# A nanobody against bacterial 4-carboxymuconolactone decarboxylase

The surface in question is a helical face of bacterial 4-carboxymuconolactone decarboxylase, where aromatic and small aliphatic side chains lie among polar and charged ones. The structures here are computed, and every effect on binding is a prediction rather than a measurement.

Target: MVTRKEFSPRDRSLITITALISTASFEQLQYHMSKAKENGLTKDEVVEAITQLAFYVGWPKAWSAFSAAQEVYKED

Starting nanobody: QVQLVESGGGLVQPGGSLRLSCAASGSDISFYANGWYRQAPGKQRELVAHIFGAGITDYADSVKGRFTISRDNAKNTVYLQMNSLKPEDTAVYYCNEVRMRPGSYEPYPSGDADSWGQGTQVTVSS

Predicted starting complex, target first:
């Protein structure tokens, strides 16, 4: 996909993982969260984002997302 | 192996303050739910406070406004600041850690902690 100017790769990755968490698409989540990390999304930012999402998508999805984040950021 | 070590307990007069620390090793507390519980002699262990995610906290009614739970993720340490202490706060204080449970309805299931510390005694007496 050609890089678009309206969103950075980081912002696009944040949008992507948000959608995957919201739709419970956890099979794809770890891969795209790894891409988000490569694009500059930090551990603290991911923890904050998942906590924010929990109030809208519910704690079952948030816990599943934390599990993926723990795996992706285990070395940080 | 997850290890939790509490410290900071002691003897204090009513109205006094103490700060408890719970140093964790073998886990990254950023991804877990952590809590403080207390147990007075002859009583059941009860929740005091818990903290989860990016700083979501909850407190037992008996300590609201007096106690504050916090975490320092860089030090991998959970704290309990206890102010305006009362004789009724006398107990052994335990910290705990609850592992992530994908799909769990509750962020902090009571009584189902994966790891507990050995406890630190807090005594409030004149």
């Amino acid at each position: 996909m050609v890089t678009r100017k309206e969103f950075s790769p980081r912002d696009r990755s944040l949008i992507t993982i948000t959608a995957l968490i919201s739709t419970a698409s956890f099979e794809q989540l770890q891969y795209h969260m790894s891409k988000a990390k490569e694009n500059g999304l930090t551990k603290d930012e991911v923890v904050e984002a998942i906590t924010q999402l929990a109030f809208y998508v519910g704690w079952p999805k948030a816990w599943s997302a934390f599990s993926a984040a723990q795996e992706v950021y285990k070395e940080d | 192996q997850v290890q939790l070590v509490e410290s900071g307990g002691g003897l204090v007069q009513p109205g006094g303050s103490l700060r408890l620390s719970c140093a964790a090793s073998g886990s990254d507390i950023s991804f877990y739910a952590n809590g403080w519980y207390r147990q007075a002699p002859g009583k059941q262990r009860e929740l005091v406070a818990h903290i989860f995610g990016a700083g979501i906290t909850d407190y037992a009614d008996s300590v609201k406004g007096r106690f504050t739970i916090s975490r320092d993720n860089a030090k991998n340490t959970v704290y309990l600041q206890m102010n305006s202490l009362k004789p009724e706060d006398t107990a052994v204080y335990y910290c705990n850690e609850v592992r992530m449970r994908p799909g769990s309805y509750e962020p902090y299931p009571s009584g189902d902690a994966d790891s507990w510390g050995q406890g630190t005694q807090v005594t409030v007496s004149s």

Numbering runs sequentially along each chain, not by an antibody scheme. Residues belong to the nanobody unless identified as the target's. Each variant is built on, and compared with, the best design so far, called the reference. The first reference is the starting nanobody, which the model cannot place reliably on the target.

1. A54T and I56L, both in CDR2, are expected to hurt. One adds a hydroxyl and a methyl group, and the other moves a hydrophobic branch outward. Neither variant nor reference docks convincingly, so contacts cannot explain the difference.

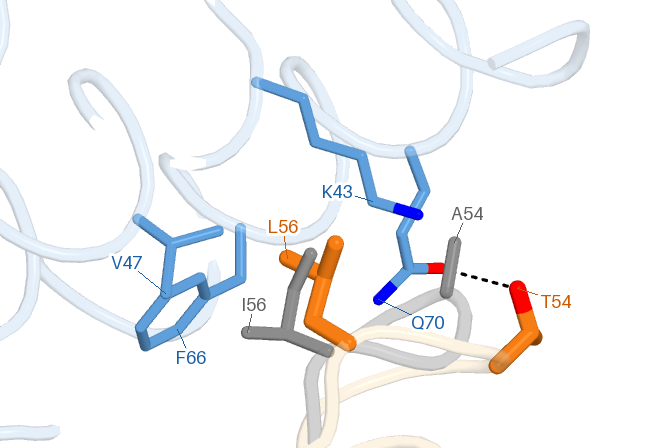
A54T and I56L near target K43, V47, F66 and Q70, with the old binder laid onto the new pose (old side chains gray, new orange, target blue). The close-ups each come from a single predicted structure, whose polar contacts are dashed; the description keeps to bonds found in a majority of the models.

2. With F31N in CDR1 and R101W and P102L in CDR3, the nanobody is less likely to bind, by the model. CDR1 loses a ring, while CDR3 gives up a charge and a rigid proline for hydrophobic bulk. Placement remains uncertain, leaving the cause open.

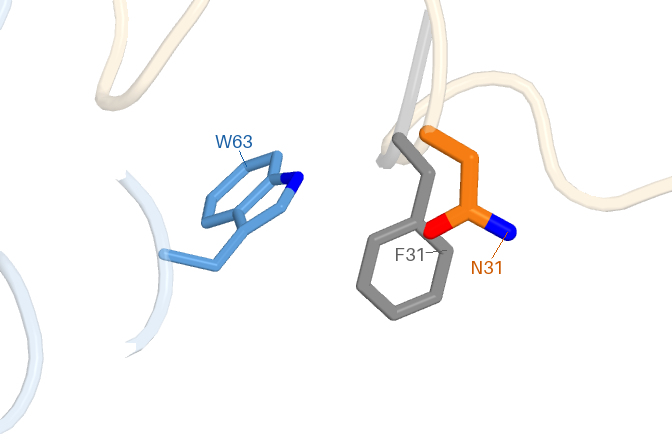
F31N near target W63, with the old binder laid onto the new pose.

3. F52L and A54G in CDR2, with P107I in CDR3, are expected to hurt. The edits trim two side chains and may loosen both loops, but there is still no dependable interface to interpret.

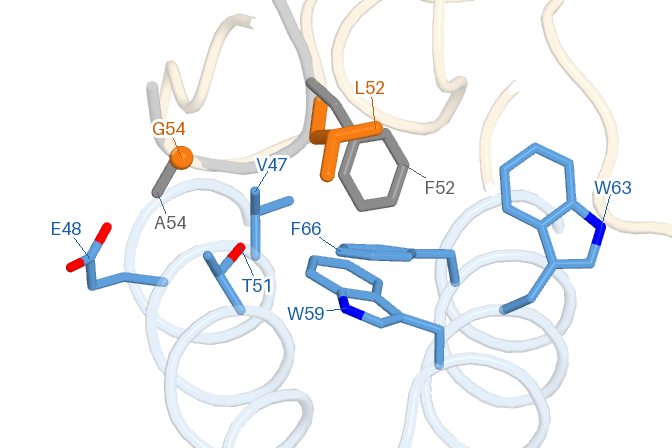
A54G and F52L with target V47, E48, T51, W59, W63 and F66.

4. F31L in CDR1, with V98N and R99N in CDR3, makes binding more likely, by the model, and this variant becomes the reference. A defined pose emerges. L31 nestles against target K43, A69 and Q70, and its backbone hydrogen-bonds to that glutamine. N99 just grazes target Q70, and N98 has no consistent partner. Leucine may fit this niche better than a flat ring, though the asparagines could matter as much by reshaping CDR3.

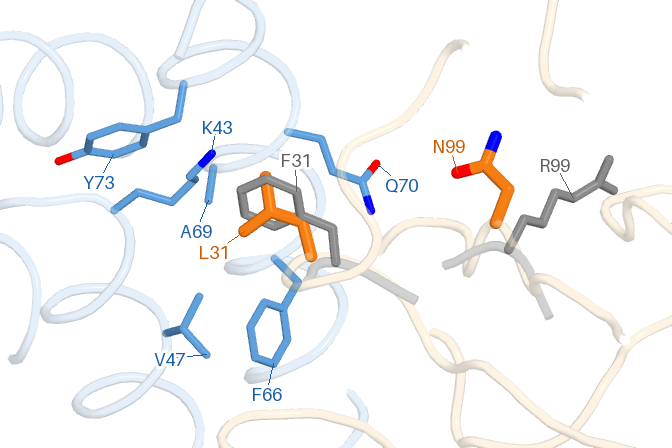
F31L and R99N with target K43, V47, F66, A69, Q70 and Y73.

5. L31A and N99D are expected to hurt badly, and the model can no longer place the nanobody. Alanine probably falls short of the target K43, A69 and Q70 side chains that leucine reached. Aspartate also brings a charge close to target Q70, and either edit could be responsible.

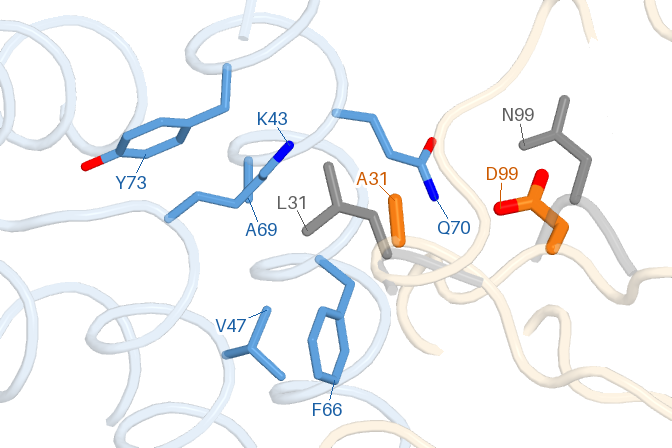
L31A and N99D laid onto the earlier pose, with target K43, V47, F66, A69, Q70 and Y73.

6. D28W in CDR1 and G53F in CDR2 leave the nanobody far less likely to bind, by the model. The pose dissolves. Tryptophan cannot replace the salt bridge from D28 to target K43. G53 lay just within reach of target V47, T51 and F66, where a phenyl ring may have too little room.

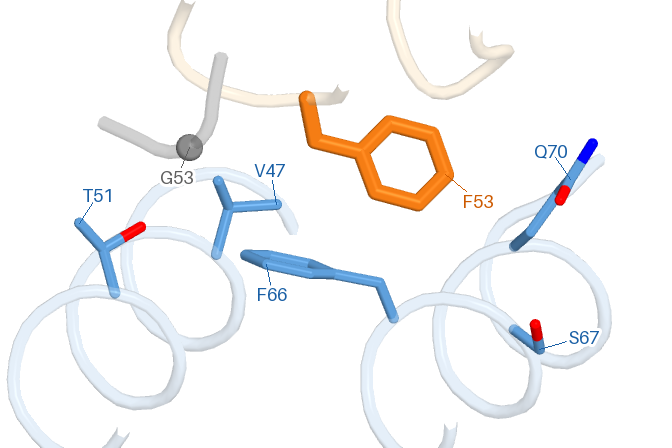
G53F with target V47, T51, F66, S67 and Q70.

7. M100Q, S104W and E106S, all in CDR3, are expected to hurt severely. In the reference, M100 rests on target W63, S104 skims target P60 and W63, and E106 brushes the same tryptophan. The variant has no reliable placement. A polar amide at 100 and a bulky ring at 104 could each upset the fit around that indole.

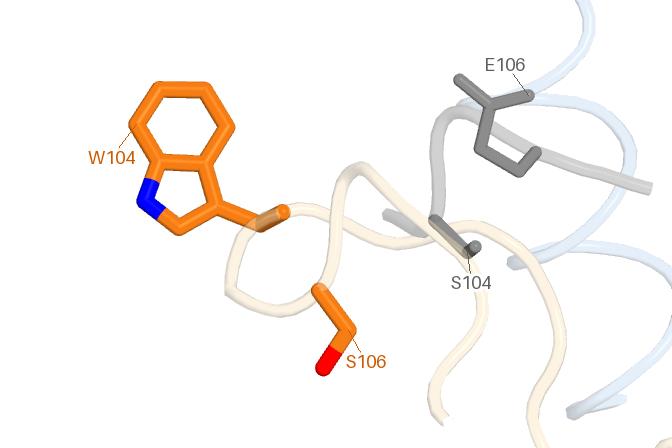
S104W and E106S laid onto the earlier pose, with no target residue near enough to draw.

8. Given I56H and S104D, the nanobody is much less likely to bind, by the model. Docking becomes uncertain. I56 offered a hydrophobic surface to target T51 and F55, which the more polar histidine may match poorly. Aspartate puts a charge near target P60 and W63, neither of which can balance it.

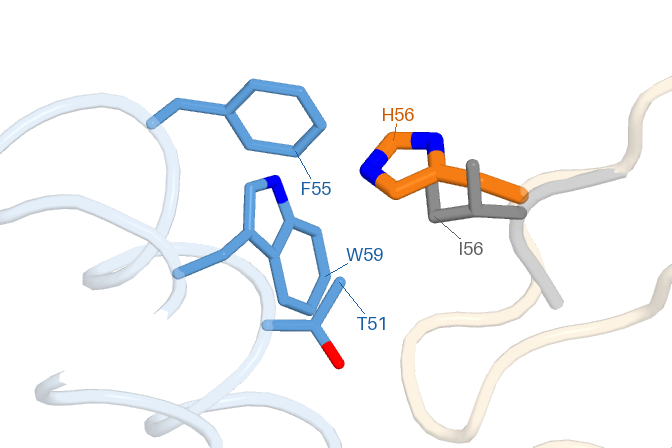
I56H laid onto the earlier pose, with target T51, F55 and W59.

9. A54T with S104R is expected to hurt considerably. The nanobody's A54 sat against target E48 and T51, with a backbone hydrogen bond to the latter, and the variant keeps no trustworthy pose. A long, charged arginine may be awkward beside target P60 and W63, but its effect cannot be separated from the threonine's.

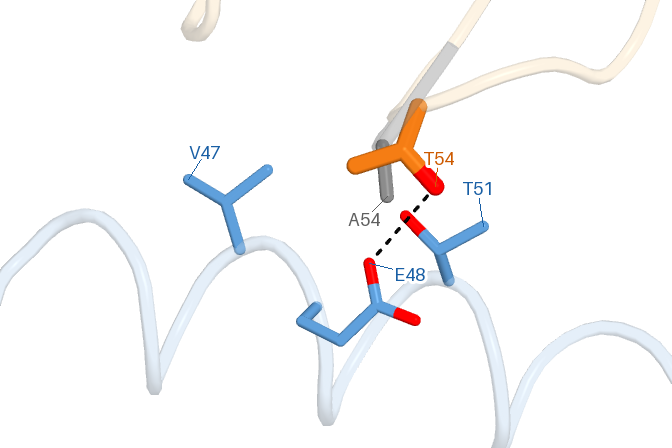
A54T with target V47, E48 and T51.

10. D28N, A54G and N99E make binding far less likely, by the model, and the placement is lost. Asparagine keeps the shape of D28 but lacks the charge that paired with target K43. Glycine removes the methyl group beside target E48 and T51, and glutamate again puts an acid near target Q70. Any of these could contribute.

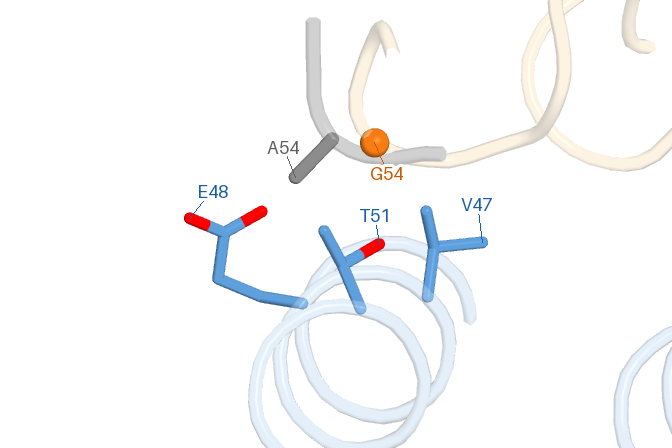
A54G with target V47, E48 and T51.

11. I56L with P107D is expected to help greatly, and the pair is carried into a new reference. L56 keeps the isoleucine's contacts with target T51 and F55 and also reaches target W59. Like the proline before it, D107 has no lasting target contact, yet its loop engages more closely. The N99 backbone hydrogen-bonds to target Q70, S104 hydrogen-bonds to target W63, and Y105 leans on that ring. Leucine's reach and a resettled CDR3 are both plausible causes. I56L also appeared in variant 1, so it is no guarantee of a gain.

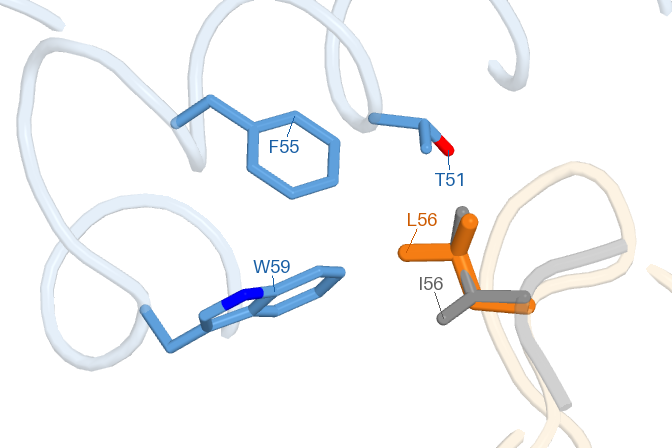
I56L with target T51, F55 and W59.

12. A54T and Y108F together are expected to hurt a great deal. No convincing pose survives. Position 54 adjoined target E48 and T51, and Y108 in CDR3 lay against target W63. Phenylalanine keeps the ring, so the missing hydroxyl may matter, or threonine may sit badly in this version of CDR2.

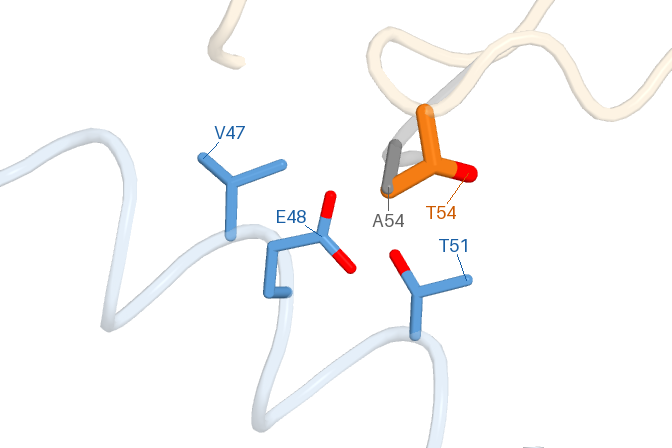
A54T laid onto the earlier pose, with target V47, E48 and T51.

13. With D28E, L31F and A54I, binding is much less likely, by the model. All three enlarge side chains at existing contacts, and the nanobody loses its defined position. Glutamate lengthens the partner of target K43, phenylalanine restores the starting ring where leucine met target K43, A69 and Q70, and isoleucine puts nonpolar bulk beside target E48 and T51. Crowding is a reasonable guess.

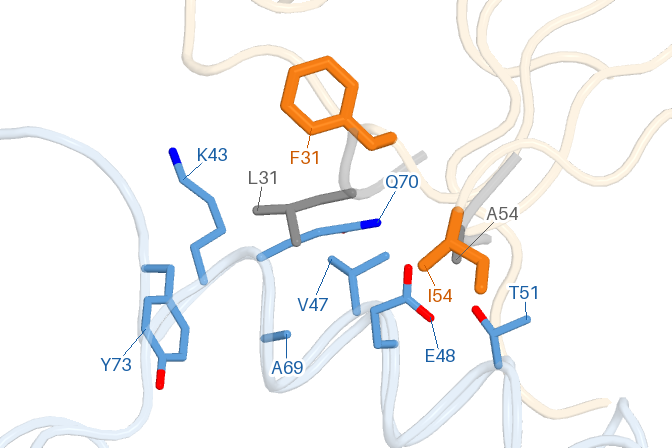
L31F and A54I laid onto the earlier pose, with target K43, V47, E48, T51, A69, Q70 and Y73.

14. P102N and Y108L are expected to do substantial harm. P102 sat against target S64 and S67, and Y108 against target W63, but the variant cannot be placed with confidence. CDR3 may need the proline's stiffness, the tyrosine's side chain, or both.

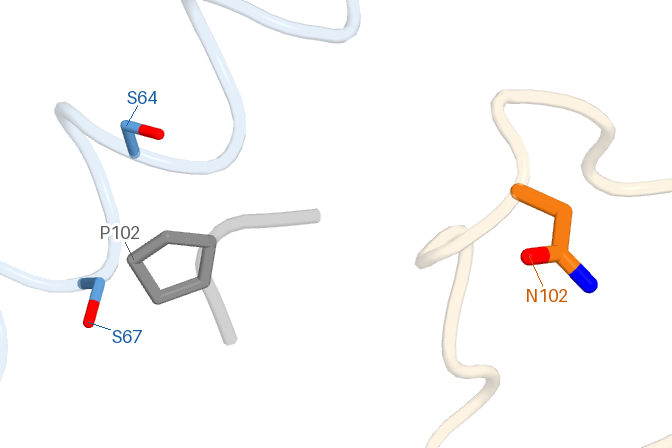
P102N laid onto the earlier pose, with target S64 and S67.

15. A54T with G55S makes the nanobody far more likely to bind, by the model, and gives the next reference. T54 retains the backbone hydrogen bond and packing with target T51 and adds hydrogen bonds to target E48 and T51, a good use for a hydroxyl. S55 lightly meets target T51, where glycine had no regular contact. Nearby, H50 gains contact with target W63, and F52 with target A62 and W63. Since A54T was also in variants 1, 9 and 12, its value seems to depend on its companions, perhaps on S55 shaping the turn.

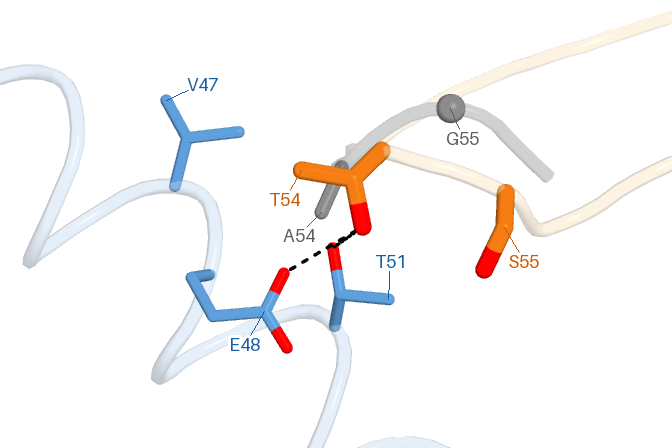
A54T and G55S with target V47, E48 and T51.

16. Y32N in CDR1 and F52M in CDR2 are expected to hurt markedly. Locally, little seems amiss: N32 hydrogen-bonds to target Q70, against which the tyrosine rested, and M52 meets the same target W59, A62, W63 and F66 as the phenylalanine. However, D28 stops packing against target K43, H50 leaves target W63, and T54 loses a hydrogen bond to target T51. One or both rings may brace the wider interface.

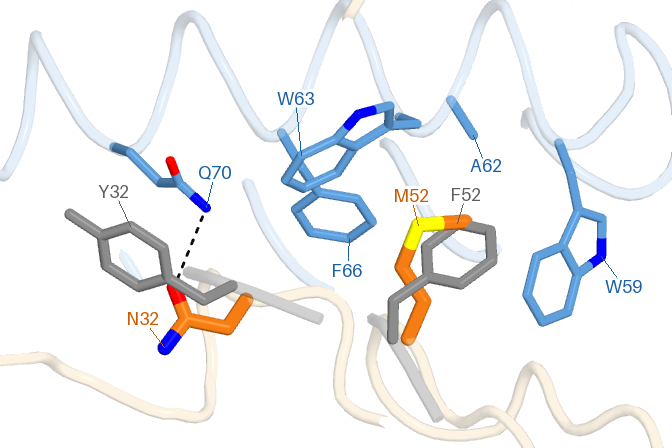
F52M and Y32N with target W59, A62, W63, F66 and Q70.

17. F52I, T54P and R101L leave binding far less likely, by the model, and the pose is no longer credible. Isoleucine takes the ring away from target W59, A62, W63 and F66. Proline has neither a hydroxyl nor a backbone NH, so it could not reproduce the threonine's bonding to target E48 and T51. R101 only skirted target W63 and S64, so its part is unclear.

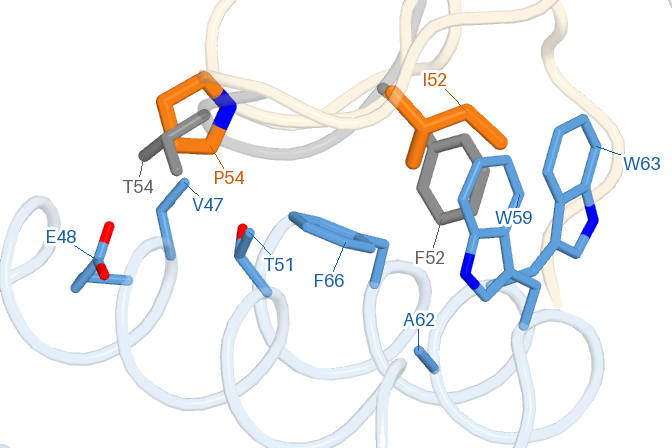
F52I and T54P laid onto the earlier pose, with target V47, E48, T51, W59, A62, W63 and F66.

The best design is variant 15, which carries F31L, A54T, G55S, I56L, V98N, R99N and P107D. It has a confidently predicted interface and is far more likely to bind than the start, by the model.

Final nanobody: QVQLVESGGGLVQPGGSLRLSCAASGSDISLYANGWYRQAPGKQRELVAHIFGTSLTDYADSVKGRFTISRDNAKNTVYLQMNSLKPEDTAVYYCNENNMRPGSYEDYPSGDADSWGQGTQVTVSS

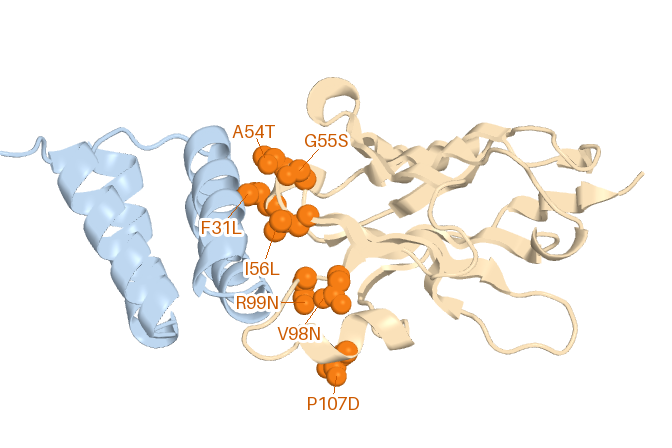
The final complex, with the target pale blue, the nanobody pale orange and side chains that differ from the start as orange spheres.

What the predictions favor on this target is a close fit around its exposed W63. The nanobody surrounds that ring with A33, H50, F52, N98, M100, Y105 and Y108, and S104 hydrogen-bonds to it. An aromatic side chain at 52 spans target W59, A62, W63 and F66, while leucine at 56 covers target T51, A54, F55 and W59. In CDR3, P102 meets target F26 and S67, and the G103 backbone bonds to target S64.

Around this core, the predictions favor aspartate at 28 for target K43, and threonine at 54, accompanied by serine at 55, for target E48 and T51. Leucine at 31 suits the niche between target K43, A69, Q70 and Y73. Target Q70 also takes packing from Y32 and backbone hydrogen bonds from L31 and N99.

Edits always came in groups, so no single preference is proven. With that caveat, the predictions argue against bulk at 53, large or charged residues at 104, acids at 99, a polar residue at 56 or 100, and replacing D28, L31, Y32, F52, P102 or Y108.